Engineer: The target is a protein-disulfide isomerase from Streptomyces.

Target sequence: MSDSSPARTDAPVLDVWCELQCPDCRTALDDVRALRARYGDRLELRLRHFPLEKHKHAFAAAQAAEEALEQGKGWEYVEAVLERVAELDGRGEPLLVEVAGELGLDAEEFDTALIDGRHILVVDADQAEGKAIGVTGTPTYVIGGERLDGGKSQEGLRERIEEIADRLLADRSGQGA

Starting binder: SEAEKRRQILGYLLTMVALAEHYRRRMKVIREEGEDNKKEEEEERKMFERKMGRLRKKIVKILAA

Predicted structure:
Amino acid sequence: MSDSSPARTDAPVLDVWCELQCPDCRTALDDVRALRARYGDRLELRLRHFPLEKHKHAFAAAQAAEEALEQGKGWEYVEAVLERVAELDGRGEPLLVEVAGELGLDAEEFDTALIDGRHILVVDADQAEGKAIGVTGTPTYVIGGERLDGGKSQEGLRERIEEIADRLLADRSGQGA
Amino acid sequence: SEAEKRRQILGYLLTMVALAEHYRRRMKVIREEGEDNKKEEEEERKMFERKMGRLRKKIVKILAA
């Protein structure tokens, strides 16, 4: 029964404000992987787009990640692009489509989404919300009302996230009462 | 339907506004870096004009249908 996890209805959410041309977000992949492995469906890791204005292809890459999310491979796509972040500056949108194809996504639909600007409004809305809540760089984590800035240093950050997540999970189960 | 056409056109118009705001913010950053930025400005402008043109064509196609 693969659909046995209604995590979105009652699981704590970790918002991960990220952009795919950011080397610090590439560095953060180890923490993202560890958090996904540790919590599974008990913690919802939600990708939030925050393309930095200084990065030429970040806005397009955010749109690509949103299309990959719609096709069911959002985090796989984010990881794949970030692993090749050094190529993105020179390659641009062709790299984004190539990665989609390598992941088995519908490449024709993917290319169409980028050409038509299908996800511009979603990305723009995320960026505006991020600015409104004080996000100034990437990665930035938000969990339990606490904003954790990973752009300066990621040391100890996963541990703090885990502390908050464990407390939220204990409170929901009544174990911390 | 005519309601569906209006929703599609509105969606593209809102997308165009968002793209223009993104372009404005990008150009501000490029210009604030100061020095020999003409190539980057031109590349950004070409990208913006290309995407705006494609969005306008989408609207025209809906109106022509």

Analyst: Every structure and outcome here is a computed prediction, unconfirmed by experiment.

Engineer: If Leu19Ser goes into the binder's first helix, is the complex more or less stable?

Analyst: Less stable, the prediction says. Leu19 grazes the target's Phe59 and Ile120, while serine makes no lasting contact. Binder Arg25 and Lys58 also lose polar links. Leucine probably helps seat the helix on this hydrophobic patch.

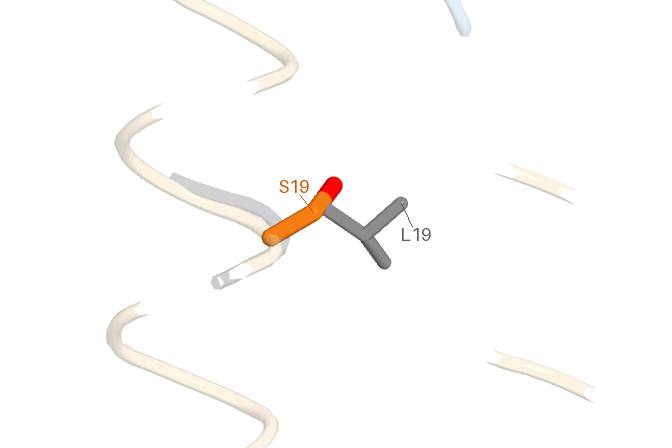
Leu19Ser, with the old binder overlaid on the new pose, the old side chain gray and the new one orange; target residues, blue in these close-ups, are too distant to appear. The close-ups each come from a single predicted structure, whose polar contacts are dashed; some don't hold up in repeat predictions, and the text doesn't count them.

Engineer: Does a His22Phe, Arg25Tyr mutant gain or lose affinity?

Analyst: It loses a great deal of predicted affinity. His22 rests against the target's Phe59, and Arg25 forms salt bridges with target Glu53 and Asp124 and a hydrogen bond to Gln127. The two aromatic rings may fit poorly, but the mutant cannot be placed reliably, so its contacts are unknown.

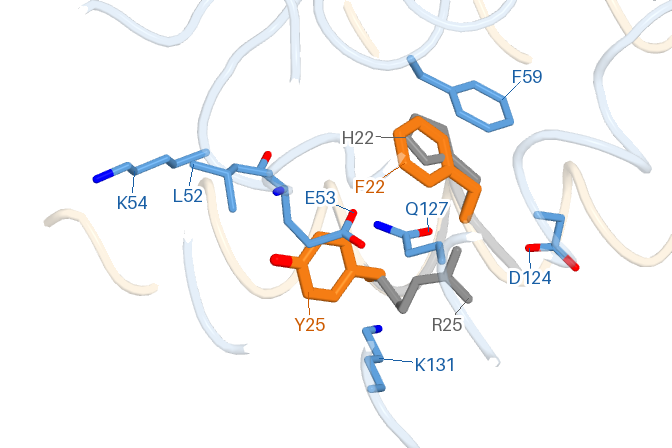
His22Phe and Arg25Tyr, overlaid on the earlier pose near target Glu53, Phe59, Asp124 and Gln127.

Engineer: Is the target bound less tightly after His22Gln with Arg25Thr?

Analyst: Yes, far less tightly in the model, again with an uncertain pose. Polar replacements fare no better than aromatic ones. Losing histidine's fit against target Phe59 could explain both results, though neither substitution is isolated.

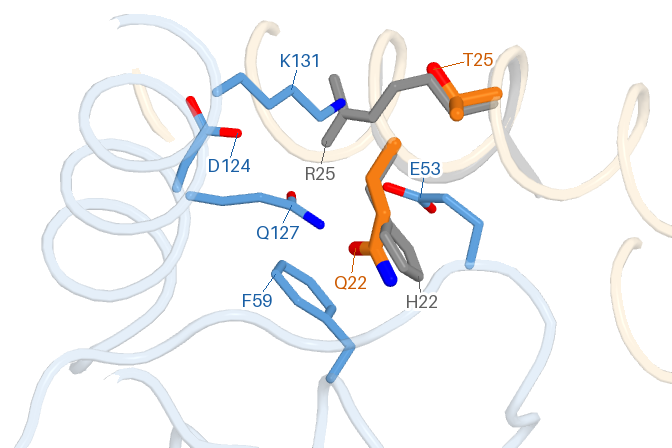
His22Gln and Arg25Thr, overlaid on the earlier pose near target Glu53, Phe59 and Asp124.

Engineer: I only have budget for mutants that improve binding. Does His22Asp with Arg26Asp qualify?

Analyst: It doesn't; predicted binding falls sharply, and no dependable pose emerges. Binder Arg26 lies against the target's Glu53 and hydrogen-bonds to its backbone. Two new negative charges near that acidic loop residue are plausibly repelled, and the ring at position 22 is gone again.

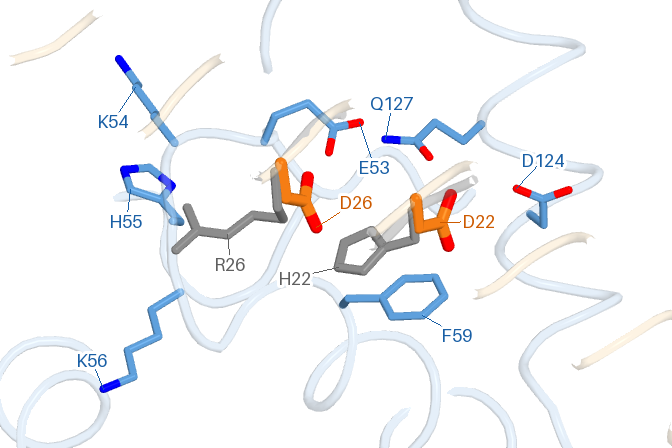
His22Asp and Arg26Asp, overlaid on the earlier pose near target Glu53, Lys56 and Phe59.

Engineer: How do Glu43Arg and Met47Phe, in the second helix, change binding?

Analyst: They erode predicted binding. The binder's Glu43 forms a salt bridge with target Lys56, and Met47 leans on the same lysine. Arginine could turn attraction into repulsion, and phenylalanine is less pliable than methionine, but the mutant's placement is too doubtful to tell.

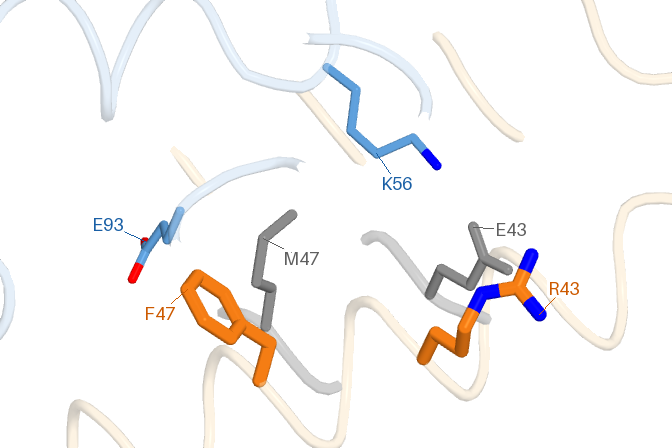
Glu43Arg and Met47Phe, with target Lys56 and Glu93.

Engineer: Would swapping the working design for Thr15Val improve our hit?

Analyst: No, it's predicted to be a lateral change. Threonine touches target Ile120, and the similarly shaped but nonpolar valine also reaches Gly117 and Leu121. Meanwhile binder Lys58 loses its salt bridge to target Asp116, perhaps offsetting that. The starting binder remains the working design.

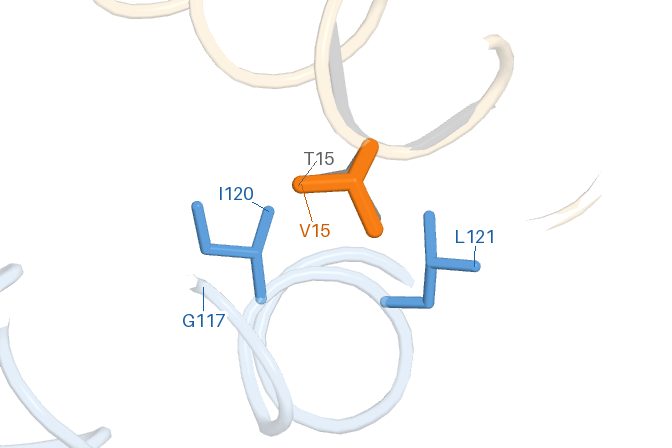
Thr15Val, with target Gly117, Ile120 and Leu121.

Engineer: With Ala18Phe and Leu55Met, is the complex more or less stable?

Analyst: Less stable, as modelled. Ala18 sits against target Asp124, and phenylalanine adds Leu121. Methionine firms up Leu55's faint contact with target Asp116. However, binder Arg25 loses its hydrogen bond to target Gln127, and Lys58 its salt bridge. The ring may be too bulky, though either substitution could be responsible.

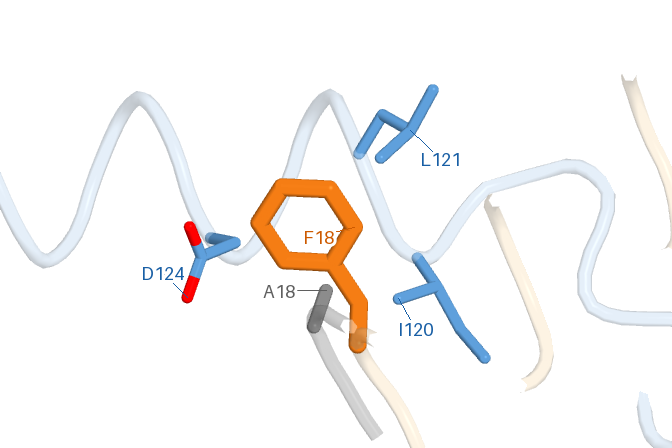
Ala18Phe, with target Ile120, Leu121 and Asp124.

Engineer: Does Thr15Ser gain or lose affinity?

Analyst: It gains predicted affinity and becomes the working design. Serine lacks threonine's methyl group but keeps the contact with target Ile120, while binder Arg25 loses its salt bridge to target Asp124. The contacts don't explain the gain.

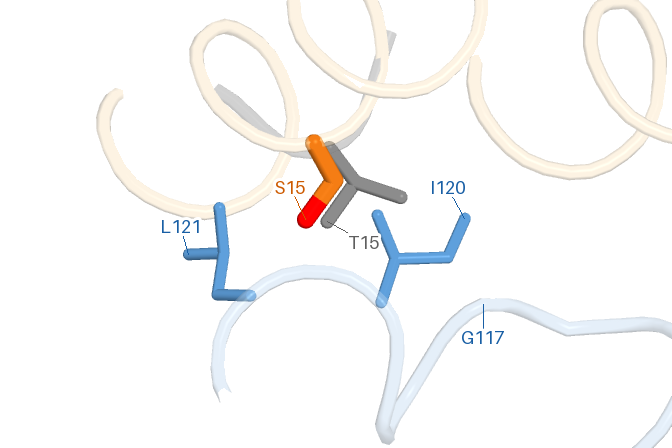
Thr15Ser, with target Gly117, Ile120 and Leu121.

Engineer: Is the target held less tightly after Leu19Val?

Analyst: Yes, much less tightly, by prediction. In the working design Leu19 presses against target Ile120; the shorter valine has no stable partner. The binder shifts, and its Leu14, Ser15 and Ala18 lose their contacts with target Leu121, Ile120 and Asp124, respectively. New contacts, including binder Tyr12 against target Asp116, don't compensate. Together with serine, this suggests that leucine's reach matters.

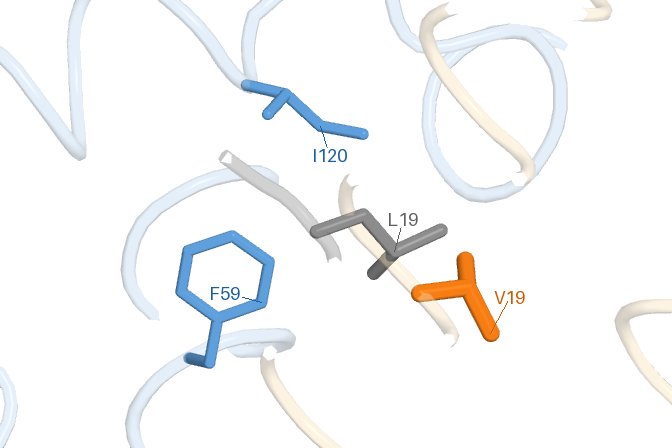
Leu19Val, with target Phe59 and Ile120.

Engineer: Does Glu44Phe with Lys58Ala earn a place in the budget?

Analyst: It doesn't; computed binding drops steeply. Binder Glu44 only brushes target Lys56, whereas Lys58 lies along target Asp116 and forms a salt bridge with it. Neither replacement holds a contact, and binder Val29 leaves target Lys54. Removing the lysine may contribute, but its salt bridge also vanishes in Thr15Val without a net cost, so that alone is an incomplete explanation.

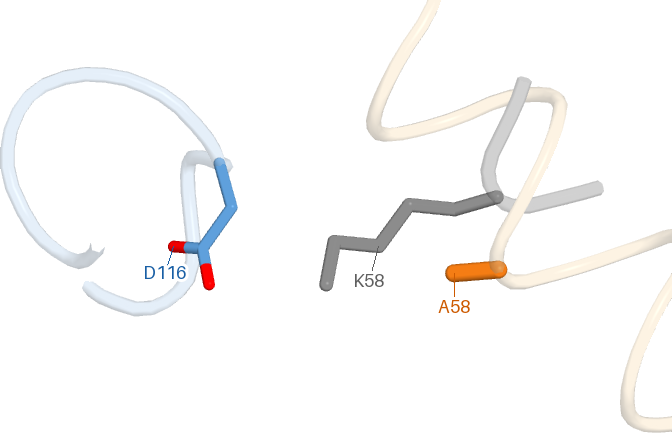
Lys58Ala, with target Asp116.

Engineer: What do Leu14Glu and Ala18Leu do to binding?

Analyst: They weaken it in the prediction. Glutamate keeps Leu14's contact with target Leu121 but puts a charge against a hydrophobic side chain. Leucine at 18 adds target Ile120 and Leu121 to alanine's Asp124, while binder Arg25 loses its hydrogen bond to target Gln127. The charge or the bulk could outweigh the extra packing.

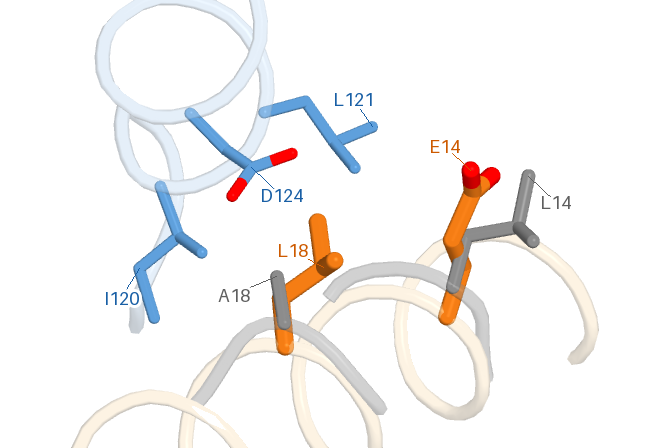
Leu14Glu and Ala18Leu, with target Ile120, Leu121 and Asp124.

Engineer: Would moving to Ala18Val with Arg25Gly improve our hit?

Analyst: Yes, it's a predicted improvement, and both substitutions enter the working design. Valine keeps target Asp124 and adds Ile120, perhaps filling the space without crowding it. Glycine hardly reaches target Glu53, giving up arginine's salt bridge there and its hydrogen bond to Gln127, but also removing a positive charge near target Lys131. The credit can't be divided, yet Arg25 is evidently dispensable here, which casts more suspicion on the earlier His22 substitutions.

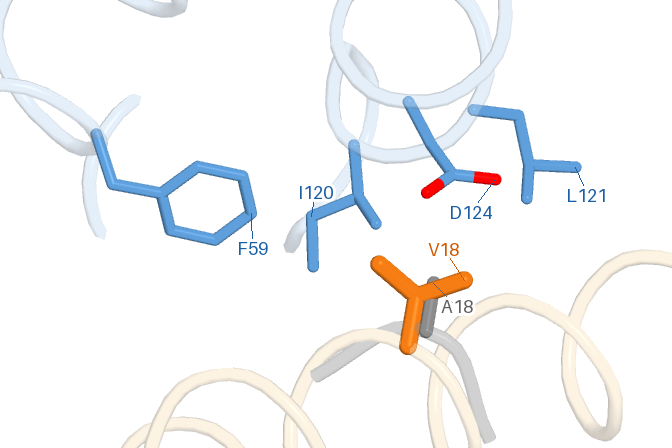
Ala18Val, with target Phe59, Ile120, Leu121 and Asp124.

Engineer: If Met47Glu and Arg54Lys go in, is the complex more or less stable?

Analyst: It is expected to be less stable. Binder Met47 now skims target Glu93, so glutamate brings like charges together. Arg54 lies across target Ile115 and Asp116, which the shorter lysine scarcely meets. Repulsion and lost packing may both contribute.

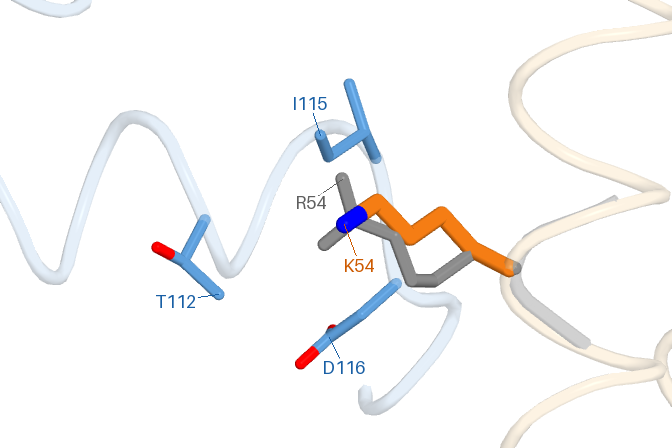
Arg54Lys, with target Thr112, Ile115 and Asp116.

Engineer: Does Leu19Trp with Arg26Lys gain or lose affinity?

Analyst: It suffers a large predicted loss, and its pose is unreliable. In the working design Leu19 meets target Ile120, while Arg26 hydrogen-bonds to the backbone of target Glu53 and rests on Lys56. Tryptophan may overfill a space suited to leucine, and lysine may not reproduce arginine's hydrogen bond.

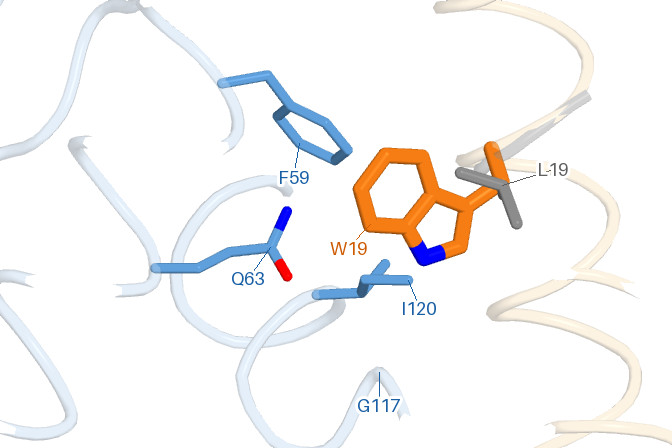
Leu19Trp and Arg26Lys, overlaid on the earlier pose near target Phe59, Gly117 and Ile120.

Engineer: Is binding less tight after Glu21Arg?

Analyst: No, it's about equally tight in the model, so the working design keeps Glu21. Glutamate makes only glancing contact with target Glu53, whereas arginine forms a salt bridge with target Asp124. Such pairs compete with water, which may be why this one adds nothing evident.

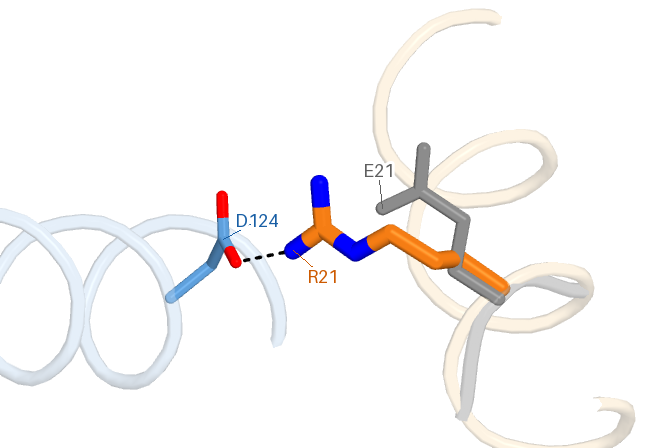
Glu21Arg, with target Asp124.

Engineer: Does Ser15Met with Arg26Gln qualify for the budget?

Analyst: It qualifies; predicted binding goes up, and both are kept. Methionine extends serine's contacts with target Ile120 and Leu121 to Gly117. Glutamine moves the backbone hydrogen bond from target Glu53 to Lys56 and removes a positive charge beside that lysine. Binder Val18 gains target Phe59, Val29 gains Lys56, and Glu33 replaces Glu43 in a salt bridge with Lys56. Either substitution could drive the gain, and valine at 15 reaches the same target residues without benefit.

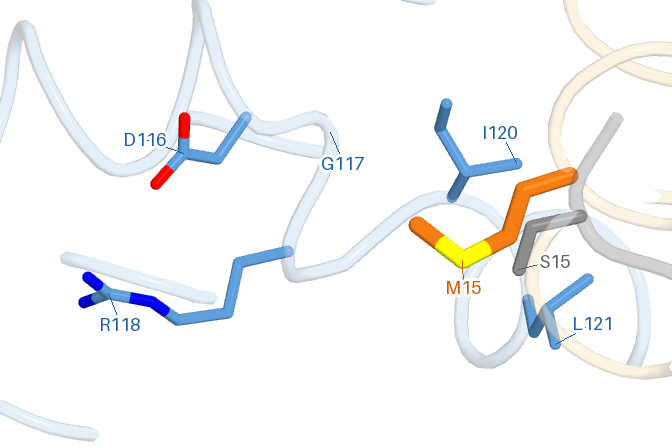
Ser15Met, with target Gly117, Ile120 and Leu121.

Engineer: Which design is best overall?

Analyst: This latest one, carrying Thr15Met, Ala18Val, Arg25Gly and Arg26Gln relative to the start. Its predicted binding is far better, and its interface is modelled with confidence.

Final binder: SEAEKRRQILGYLLMMVVLAEHYRGQMKVIREEGEDNKKEEEEERKMFERKMGRLRKKIVKILAA

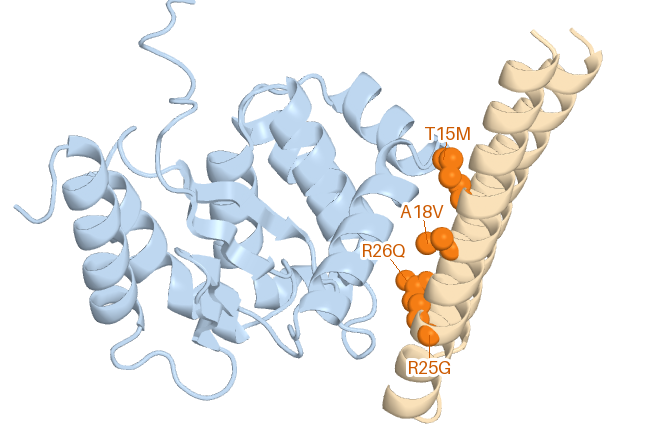
The final complex, with the target pale blue, the binder pale orange and the side chains that differ from the start as orange spheres.

Engineer: What does this target want from a binder?

Analyst: The predictions favor well-sized, mostly nonpolar side chains on the binder's first helix. Leu14, Met15, Val18 and Leu19 cover the target's helical patch of Phe59, Ile120 and Leu121, with His22 against Phe59. Leucine at 19 has the most direct support; much of the rest comes from paired substitutions.

At the target's Lys56 loop, they favor a neutral hydrogen-bonding Gln26, a nonpolar Val29, and acidic partners such as binder Glu33 and Glu40. On the second helix, Met47 and Arg50 rest on target Ile115, while long basic side chains meet target acids: Lys51 with Glu93, and Arg54 and Lys58 with Asp116.

They argue against shrinking Leu19, replacing His22, and probably putting bulky residues at 18 or 19 or acids at 14, 26 or 47. Extra contacts alone don't ensure better predicted binding: a salt bridge can arrive without benefit, and a design can shed one and still improve.